Reading a nanobody interface on an archaeal cyclophilin-like protein

The starting design is a nanobody, a single antibody domain of 113 residues, and the modelling cannot say with confidence where it sits on its target. That target is a cyclophilin TM1367-like domain-containing protein from Archaea, possibly represented here by just one domain. None of these binders has been made or tested, so all structures and binding effects are predictions.

Target sequence: MNVYRVSNVEQLVRVIIDNKQLKVKLLREKNPIVCERFMSILPLEGTALTRNSEIFFIIPHSLGRGKLTNEVKAGDVAYWPMENSISFFYNDSKTQGNVIIFGKIIDGLEQIRGLTGVFTIRVEKIS

Starting nanobody: EVQLVESGGGVVQPGGSLRLSCVASRITGPLLLMAWYRQTPGNQRDWLATIQIYGGTNYADSVKGRFTVSRDNAKNTVYLQMNSLRPEDTALYYCRDMVNLYWGQGTLVTVSS

Predicted complex (target, then binder):
Amino acid sequence: MNVYRVSNVEQLVRVIIDNKQLKVKLLREKNPIVCERFMSILPLEGTALTRNSEIFFIIPHSLGRGKLTNEVKAGDVAYWPMENSISFFYNDSKTQGNVIIFGKIIDGLEQIRGLTGVFTIRVEKIS
Amino acid sequence: EVQLVESGGGVVQPGGSLRLSCVASRITGPLLLMAWYRQTPGNQRDWLATIQIYGGTNYADSVKGRFTVSRDNAKNTVYLQMNSLRPEDTALYYCRDMVNLYWGQGTLVTVSS
């Protein structure tokens, strides 16, 4: 495992959903294990789907343990331990089951609000 | 309301095979992402496998190579082929619609001599 020292630069990832780009800041102080494991498996590619007020995709690995909640806000990025999936929430909501919030959409949220269907998704490091 | 009904559970010897079925009815659209879970008493449901509408699959490490998920979209049915069954595979097996968040009622699999 290559864990290098965190610089003064924010940990940012780019999320590309078809032709839309999001910038996500990882919340390392909130859920450090999930953030660390998430970075270690990038880049990711997959198929994203919409449900409720979220876009989500299945990932190939467990991201470990973190602080569970069923309350999310617009812009939250969360890991579903029971599904091995990542969700990008575009509205405040209460989830059916527990998630671990480990990121926040800091740019591009309005591009995904209200989307429906099936999309390609890629996730890659910025920093 | 989508209804999911699992079938095909039963008693089987170690090393044996079973094929589970999950039939969806009252659907309002295509079954975009379906999954299999299992549960032993006193524990949370464990994810086993996921299948996307056009065949993309994912498996938990505990069943990879032994279990195969498949689907027949014309019949709105998802299958779980379970091979090389072990006593620790004894559980109640559930089908789930991962988009609409519905669960089936489960079908019991018992692996014992």

Residues are numbered sequentially along each chain, without an antibody numbering scheme. Mutations are always in the binder, whose variable loops are CDR1, CDR2 and CDR3. Each variant is built on, and compared with, the best design so far, called the template.

1. N58E/L101G adds a negative charge to CDR2 and removes a hydrophobic side chain from CDR3. With the starting design unplaced, neither old residue has known partners. In this model, the pair appears to leave the binder worse at binding the target. The variant has no dependable position either, so contacts cannot explain the loss or divide it between the mutations. The starting design remains the template.

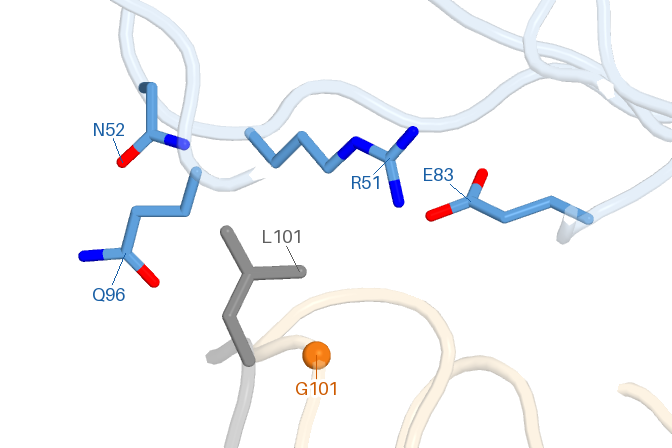
L101G near target R51, N52, E83 and Q96, with the old side chain in gray, the new one in orange and target residues in blue. Dashes in these pictures mark polar contacts in a single prediction; only those that persist from model to model count as bonds in the text.

2. Q52S/V99E shortens a polar side chain in CDR2 and replaces a CDR3 valine with glutamate. Again the old residues have no assignable contacts. The mutations leave the nanobody a stronger predicted binder, and both enter the template. A binding arrangement now emerges: S52 grazes target T47, and E99 lies against target L49. Leucine offers no partner for a charge, so glutamate's hydrocarbon stem may be the useful part. Neither mutation can be credited alone.

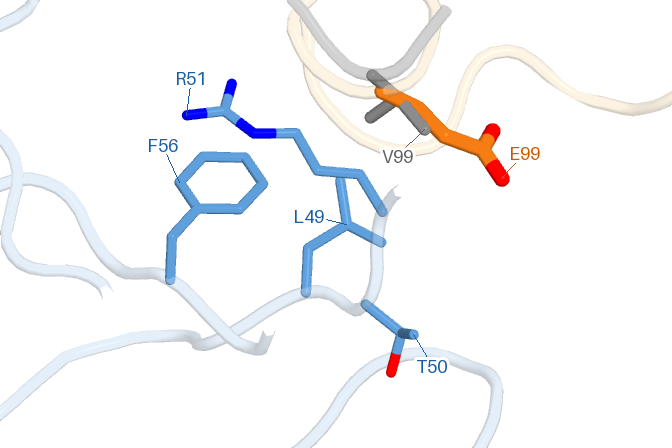
V99E with target L49, T50, R51 and F56.

3. L101F puts an aromatic ring in CDR3, where leucine rests against target R51 and Q96. Relative to the template, predicted binding improves, and F101 is carried forward. The ring keeps those partners and also reaches target W80, although binder E99 loses its close contact with target L49. A flat ring suits both arginine and tryptophan as neighbours, and the added reach to W80 probably accounts for the gain.

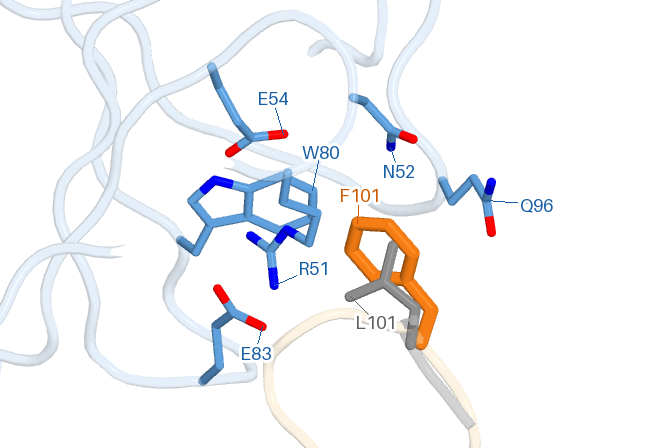
L101F with target R51, W80, E83 and Q96.

4. N100G removes a CDR3 side chain that only brushes target R51. The model suggests that this leaves the binder far worse at binding, and N100 stays. The variant cannot be placed reliably. So faint a contact hardly explains the loss; glycine may instead loosen the loop that presents the neighbouring residues to the target.

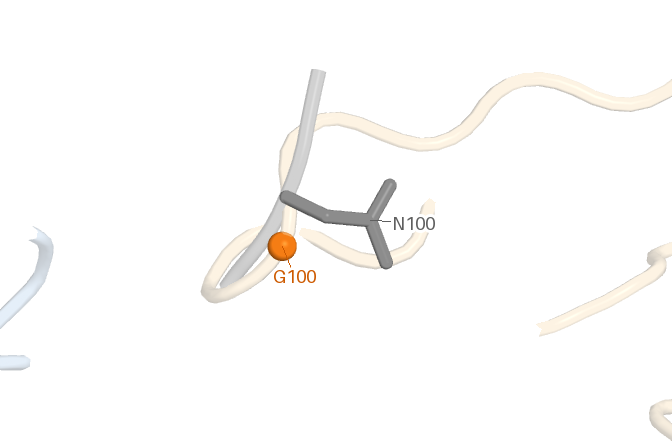
N100G laid onto the template's pose, with no target residue close enough to be drawn.

5. M98R introduces a positive charge into CDR3. The methionine nestles against target F56, I58 and E83, and makes a backbone hydrogen bond with target R51. The mutation leaves a much weaker predicted binder, so the template is unchanged. No clear binding position survives. Arginine might seem a good partner for E83, but it would probably have to bury its charge beside F56 and I58, close to the positive R51.

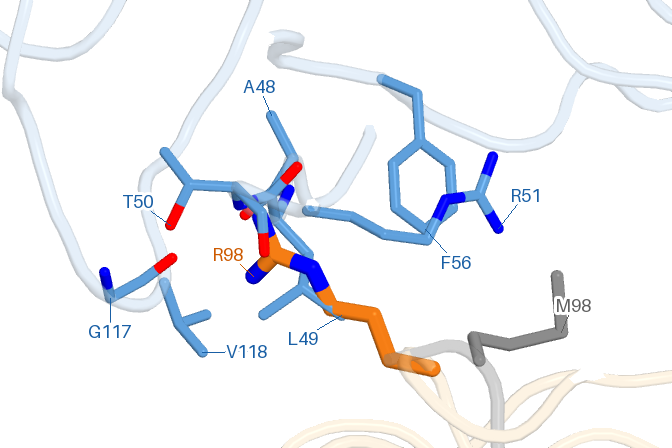
M98R laid onto the template's pose, with target L49, T50, R51 and F56.

6. S52N enlarges the CDR2 residue that just reaches target T47. Against the template, computed binding deteriorates sharply, and serine is retained. The nanobody's placement becomes uncertain. The light contact gives no explanation, though there may be little room for an amide here. That would also fit the earlier gain when glutamine was replaced, albeit alongside another mutation.

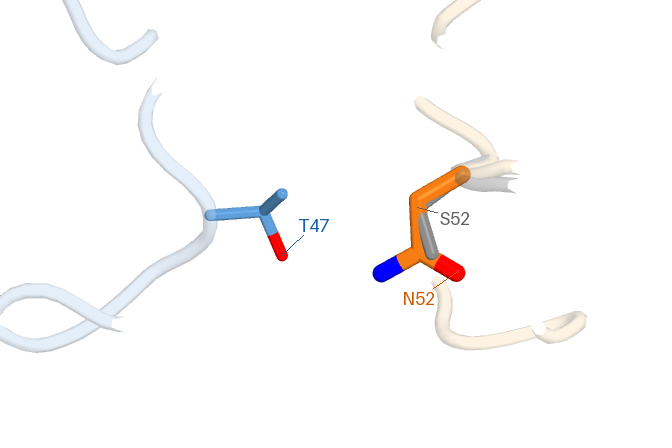
S52N laid onto the template's pose, with target T47.

7. L32Q makes a CDR1 residue polar where leucine leans on target L49. In this model, the binder appears far worse at binding, and L32 is kept. Yet Q32 touches both L49 and V118 of the target, while binder L33 gains contact with target F56 and binder E99 regains target L49. These additions do not explain the loss. Possibly the amide gives up water for hydrophobic neighbours that cannot replace its hydrogen bonds.

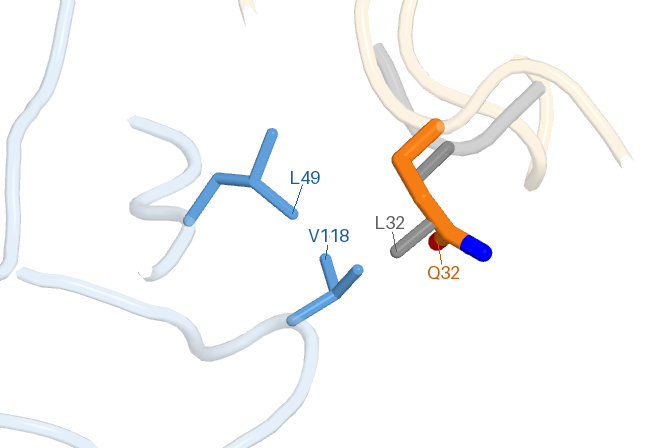
L32Q with target L49 and V118.

8. L32I exchanges the same leucine, against target L49, for its isomer. The result is a much weaker predicted binder, and the template stands. The model no longer settles on an arrangement. Isoleucine is just as hydrophobic but branches nearer the backbone, so this position seems to need leucine's shape as well as its greasiness.

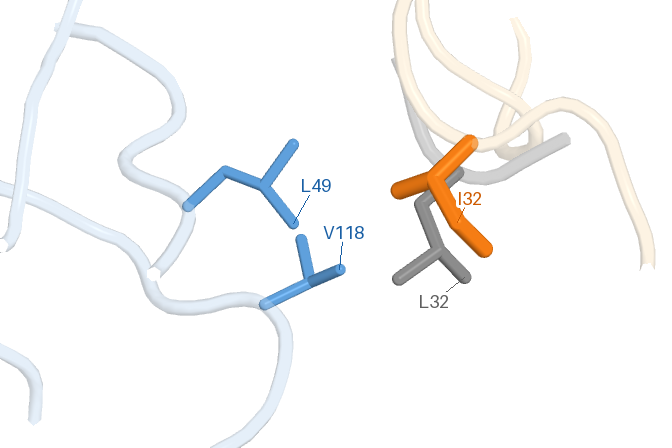
L32I with target L49 and V118.

9. M98T puts a short, branched, polar residue in place of the methionine that meets target R51, F56, I58 and E83. Relative to the template, predicted binding falls steeply, so M98 remains. The variant has no trustworthy position. Threonine could in principle keep a backbone hydrogen bond, which suggests that the missing ingredient is methionine's long, nonpolar side chain.

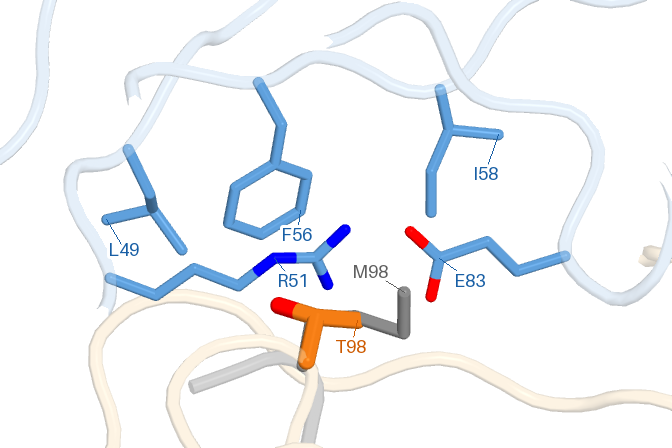
M98T with target L49, R51, F56, I58 and E83.

10. E99Q/F101S removes a charge and a ring from CDR3. In the template, E99 skims target L49, T50 and R51, and F101 lies against target R51, W80 and Q96. The pair appears to leave the modelled binder far worse at binding, and neither mutation is adopted. Q99 rests on L49, but S101 keeps only a glancing contact with R51. Losing the ring is the likelier cause, though the lost charge may contribute.

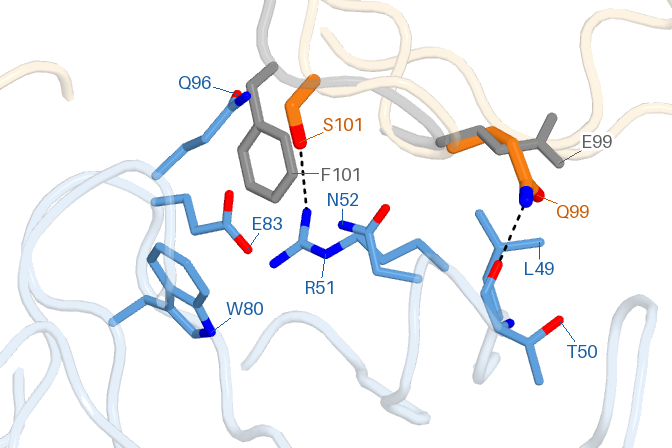
E99Q/F101S with target L49, T50, R51, W80 and Q96.

11. L32G/F101W removes the CDR1 side chain touching target L49 and enlarges the CDR3 ring touching target R51, W80 and Q96. Together they leave a much weaker predicted binder, and the template is retained. The binding position is no longer defined. Since other replacements of L32 fare badly alone, glycine could account for this, and tryptophan at 101 cannot be judged separately.

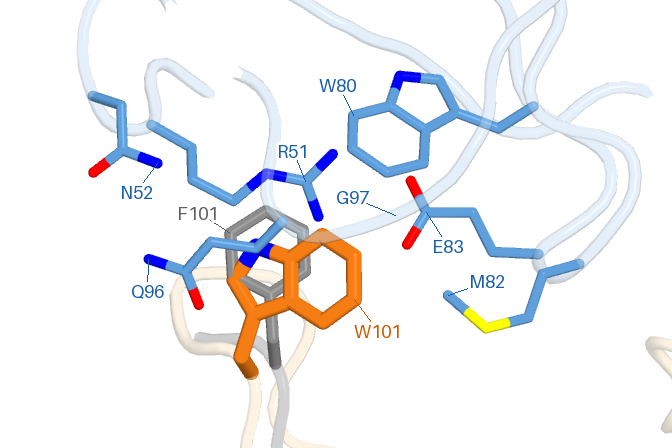
F101W laid onto the template's pose, with target R51, W80, M82, E83 and Q96.

12. G56I adds a branched hydrophobic side chain to CDR2, where glycine makes no lasting contact with the target. Compared with the template, predicted binding improves, and I56 is carried forward. It only grazes target T47, while binder L33 now meets target F56 and binder E99 again meets target L49. Replacing glycine may steady the loop and help seat the nanobody. The same indirect contacts appeared with L32Q, however, so they cannot explain the gain by themselves.

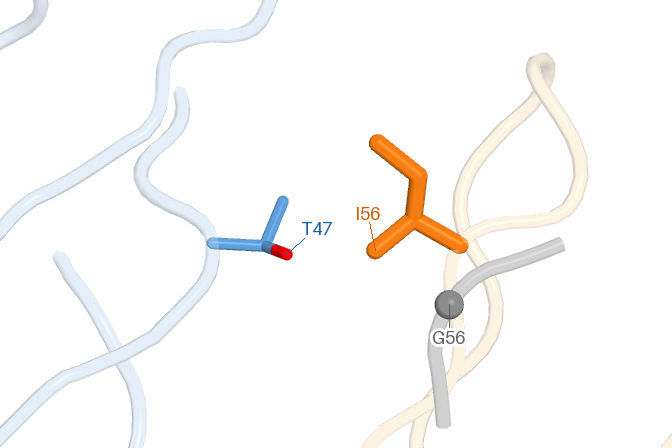
G56I with target T47.

13. M98S places a small hydroxyl side chain where methionine still contacts target F56, I58 and E83 and shares a backbone hydrogen bond with target R51. In this model, it appears to leave the binder far worse at binding, and methionine stays. The variant cannot be positioned with confidence. Serine lacks threonine's branch and still fails, suggesting that both are too short and polar to cover the hydrophobic patch.

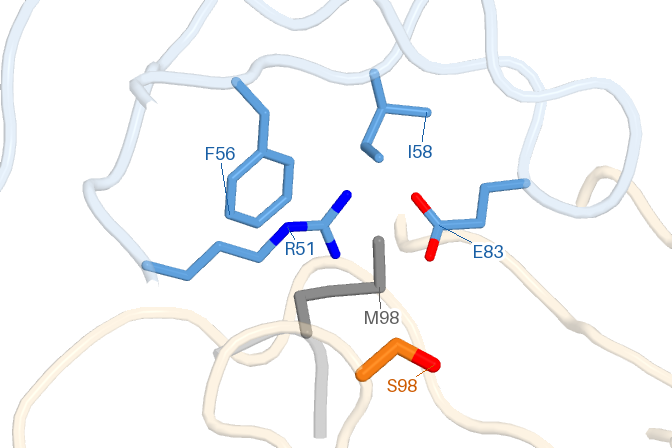
M98S with target R51, F56, I58 and E83.

14. E99V/F101L restores the starting CDR3. E99 currently touches target L49, and F101 touches target R51, W80 and Q96. The double reversion leaves a much weaker predicted binder and is discarded. No reliable arrangement remains, so S52 and I56 in CDR2 seem insufficient to hold the nanobody in place with its original CDR3. The two reversions cannot be weighed separately from this variant.

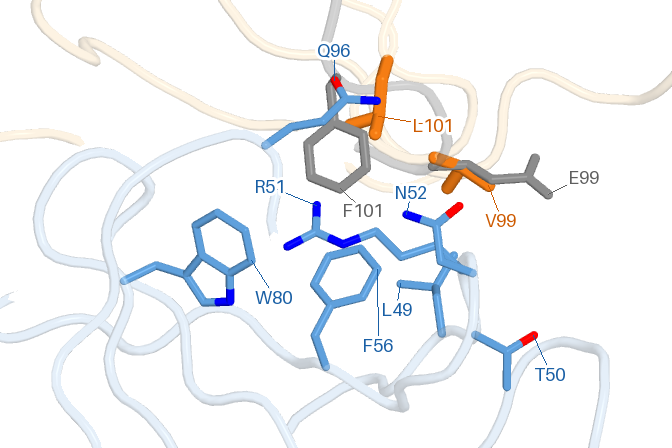
E99V/F101L with target L49, R51, F56, W80 and Q96.

15. M98R/F101L replaces both the methionine beside target R51, F56, I58 and E83 and the ring beside target R51, W80 and Q96. Relative to the template, expected binding deteriorates greatly, and both old residues stay. The placement again becomes uncertain. M98R alone did as much to an earlier template, so this says little about leucine's share.

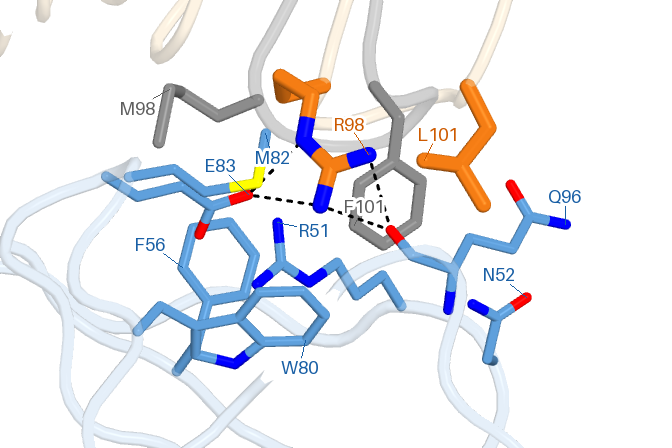
M98R/F101L with target R51, F56, W80, E83 and Q96.

16. M98R is now tried alone on the template carrying I56, where methionine has the same partners, target R51, F56, I58 and E83. The model again suggests a binder far worse at binding, and the template holds. The variant has no settled position even with F101 present. The improvement in CDR2 apparently cannot offset a charge at this largely hydrophobic site.

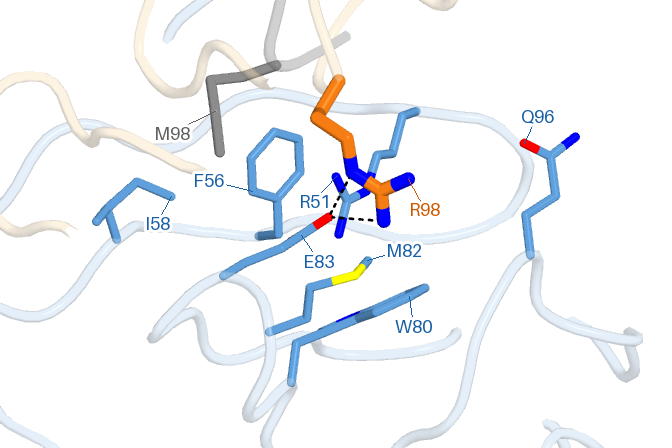
M98R with target R51, F56, I58, W80 and E83.

17. F101L alone replaces the ring that lies against target R51, W80 and Q96. It leaves the nanobody a much weaker predicted binder, so F101 is kept. Leucine still touches R51 and Q96 but loses W80, mirroring variant 3 and supporting the importance of that contact. This variant keeps a defined position whereas variant 14 does not, which suggests that E99 helps more than valine in seating the binder.

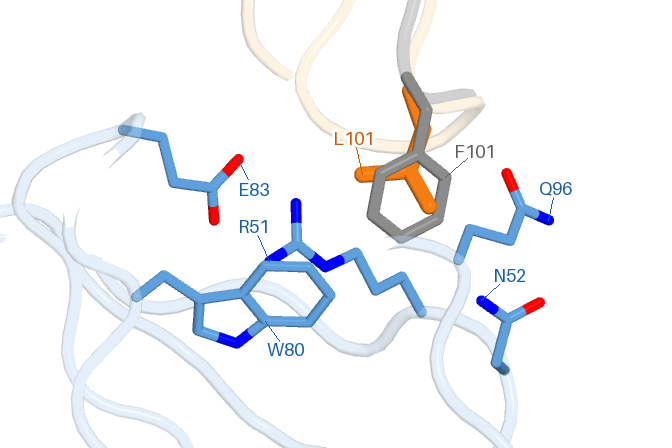
F101L with target R51, W80, E83 and Q96.

The best design overall is variant 12, which carries Q52S/G56I/V99E/L101F. It is predicted to bind far better than the starting design, although confidence in its modelled interface is only moderate.

Final nanobody: EVQLVESGGGVVQPGGSLRLSCVASRITGPLLLMAWYRQTPGNQRDWLATISIYGITNYADSVKGRFTVSRDNAKNTVYLQMNSLRPEDTALYYCRDMENFYWGQGTLVTVSS

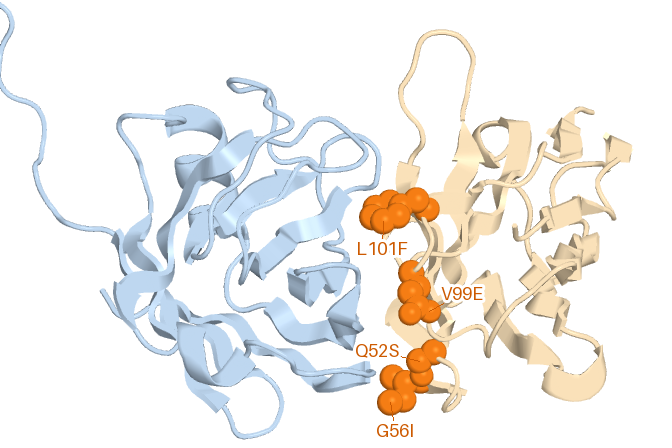
The final complex, with the target in pale blue, the binder in pale orange and the side chains that differ from the start as orange spheres.

The predictions favor a binder that covers the target's hydrophobic strand residues L49, F56 and I58 and reaches past R51 to W80. CDR3 carries much of this interface. Binder position 98 wants methionine's long, uncharged side chain against target F56 and I58, with a backbone hydrogen bond to target R51. Position 101 does best with phenylalanine, whose ring spans target R51, W80 and Q96. Around target L49, the predictions favor leucine at binder position 32 and, less certainly, glutamate at 99. In CDR2 they prefer a small serine at 52 and isoleucine over glycine at 56, both only lightly touching target T47.

Other modelled contacts are never varied in isolation, so their importance is untested. Binder L33 meets target L49 and F56, binder W47 meets target I58 and P60, and binder T50 also rests on target I58. Binder N58 forms a hydrogen bond with target T47. Target E83 receives a hydrogen bond to its backbone from binder Y37 and forms a salt bridge with binder R96, which also lies close to the like charge of target R51.

The predictions argue against arginine or short polar residues at binder position 98, loss of the ring at 101, glycine at 100 and asparagine at 52. They also disfavor glutamine or even isoleucine at 32, where a well-matched side chain seems to matter more than touching additional target residues.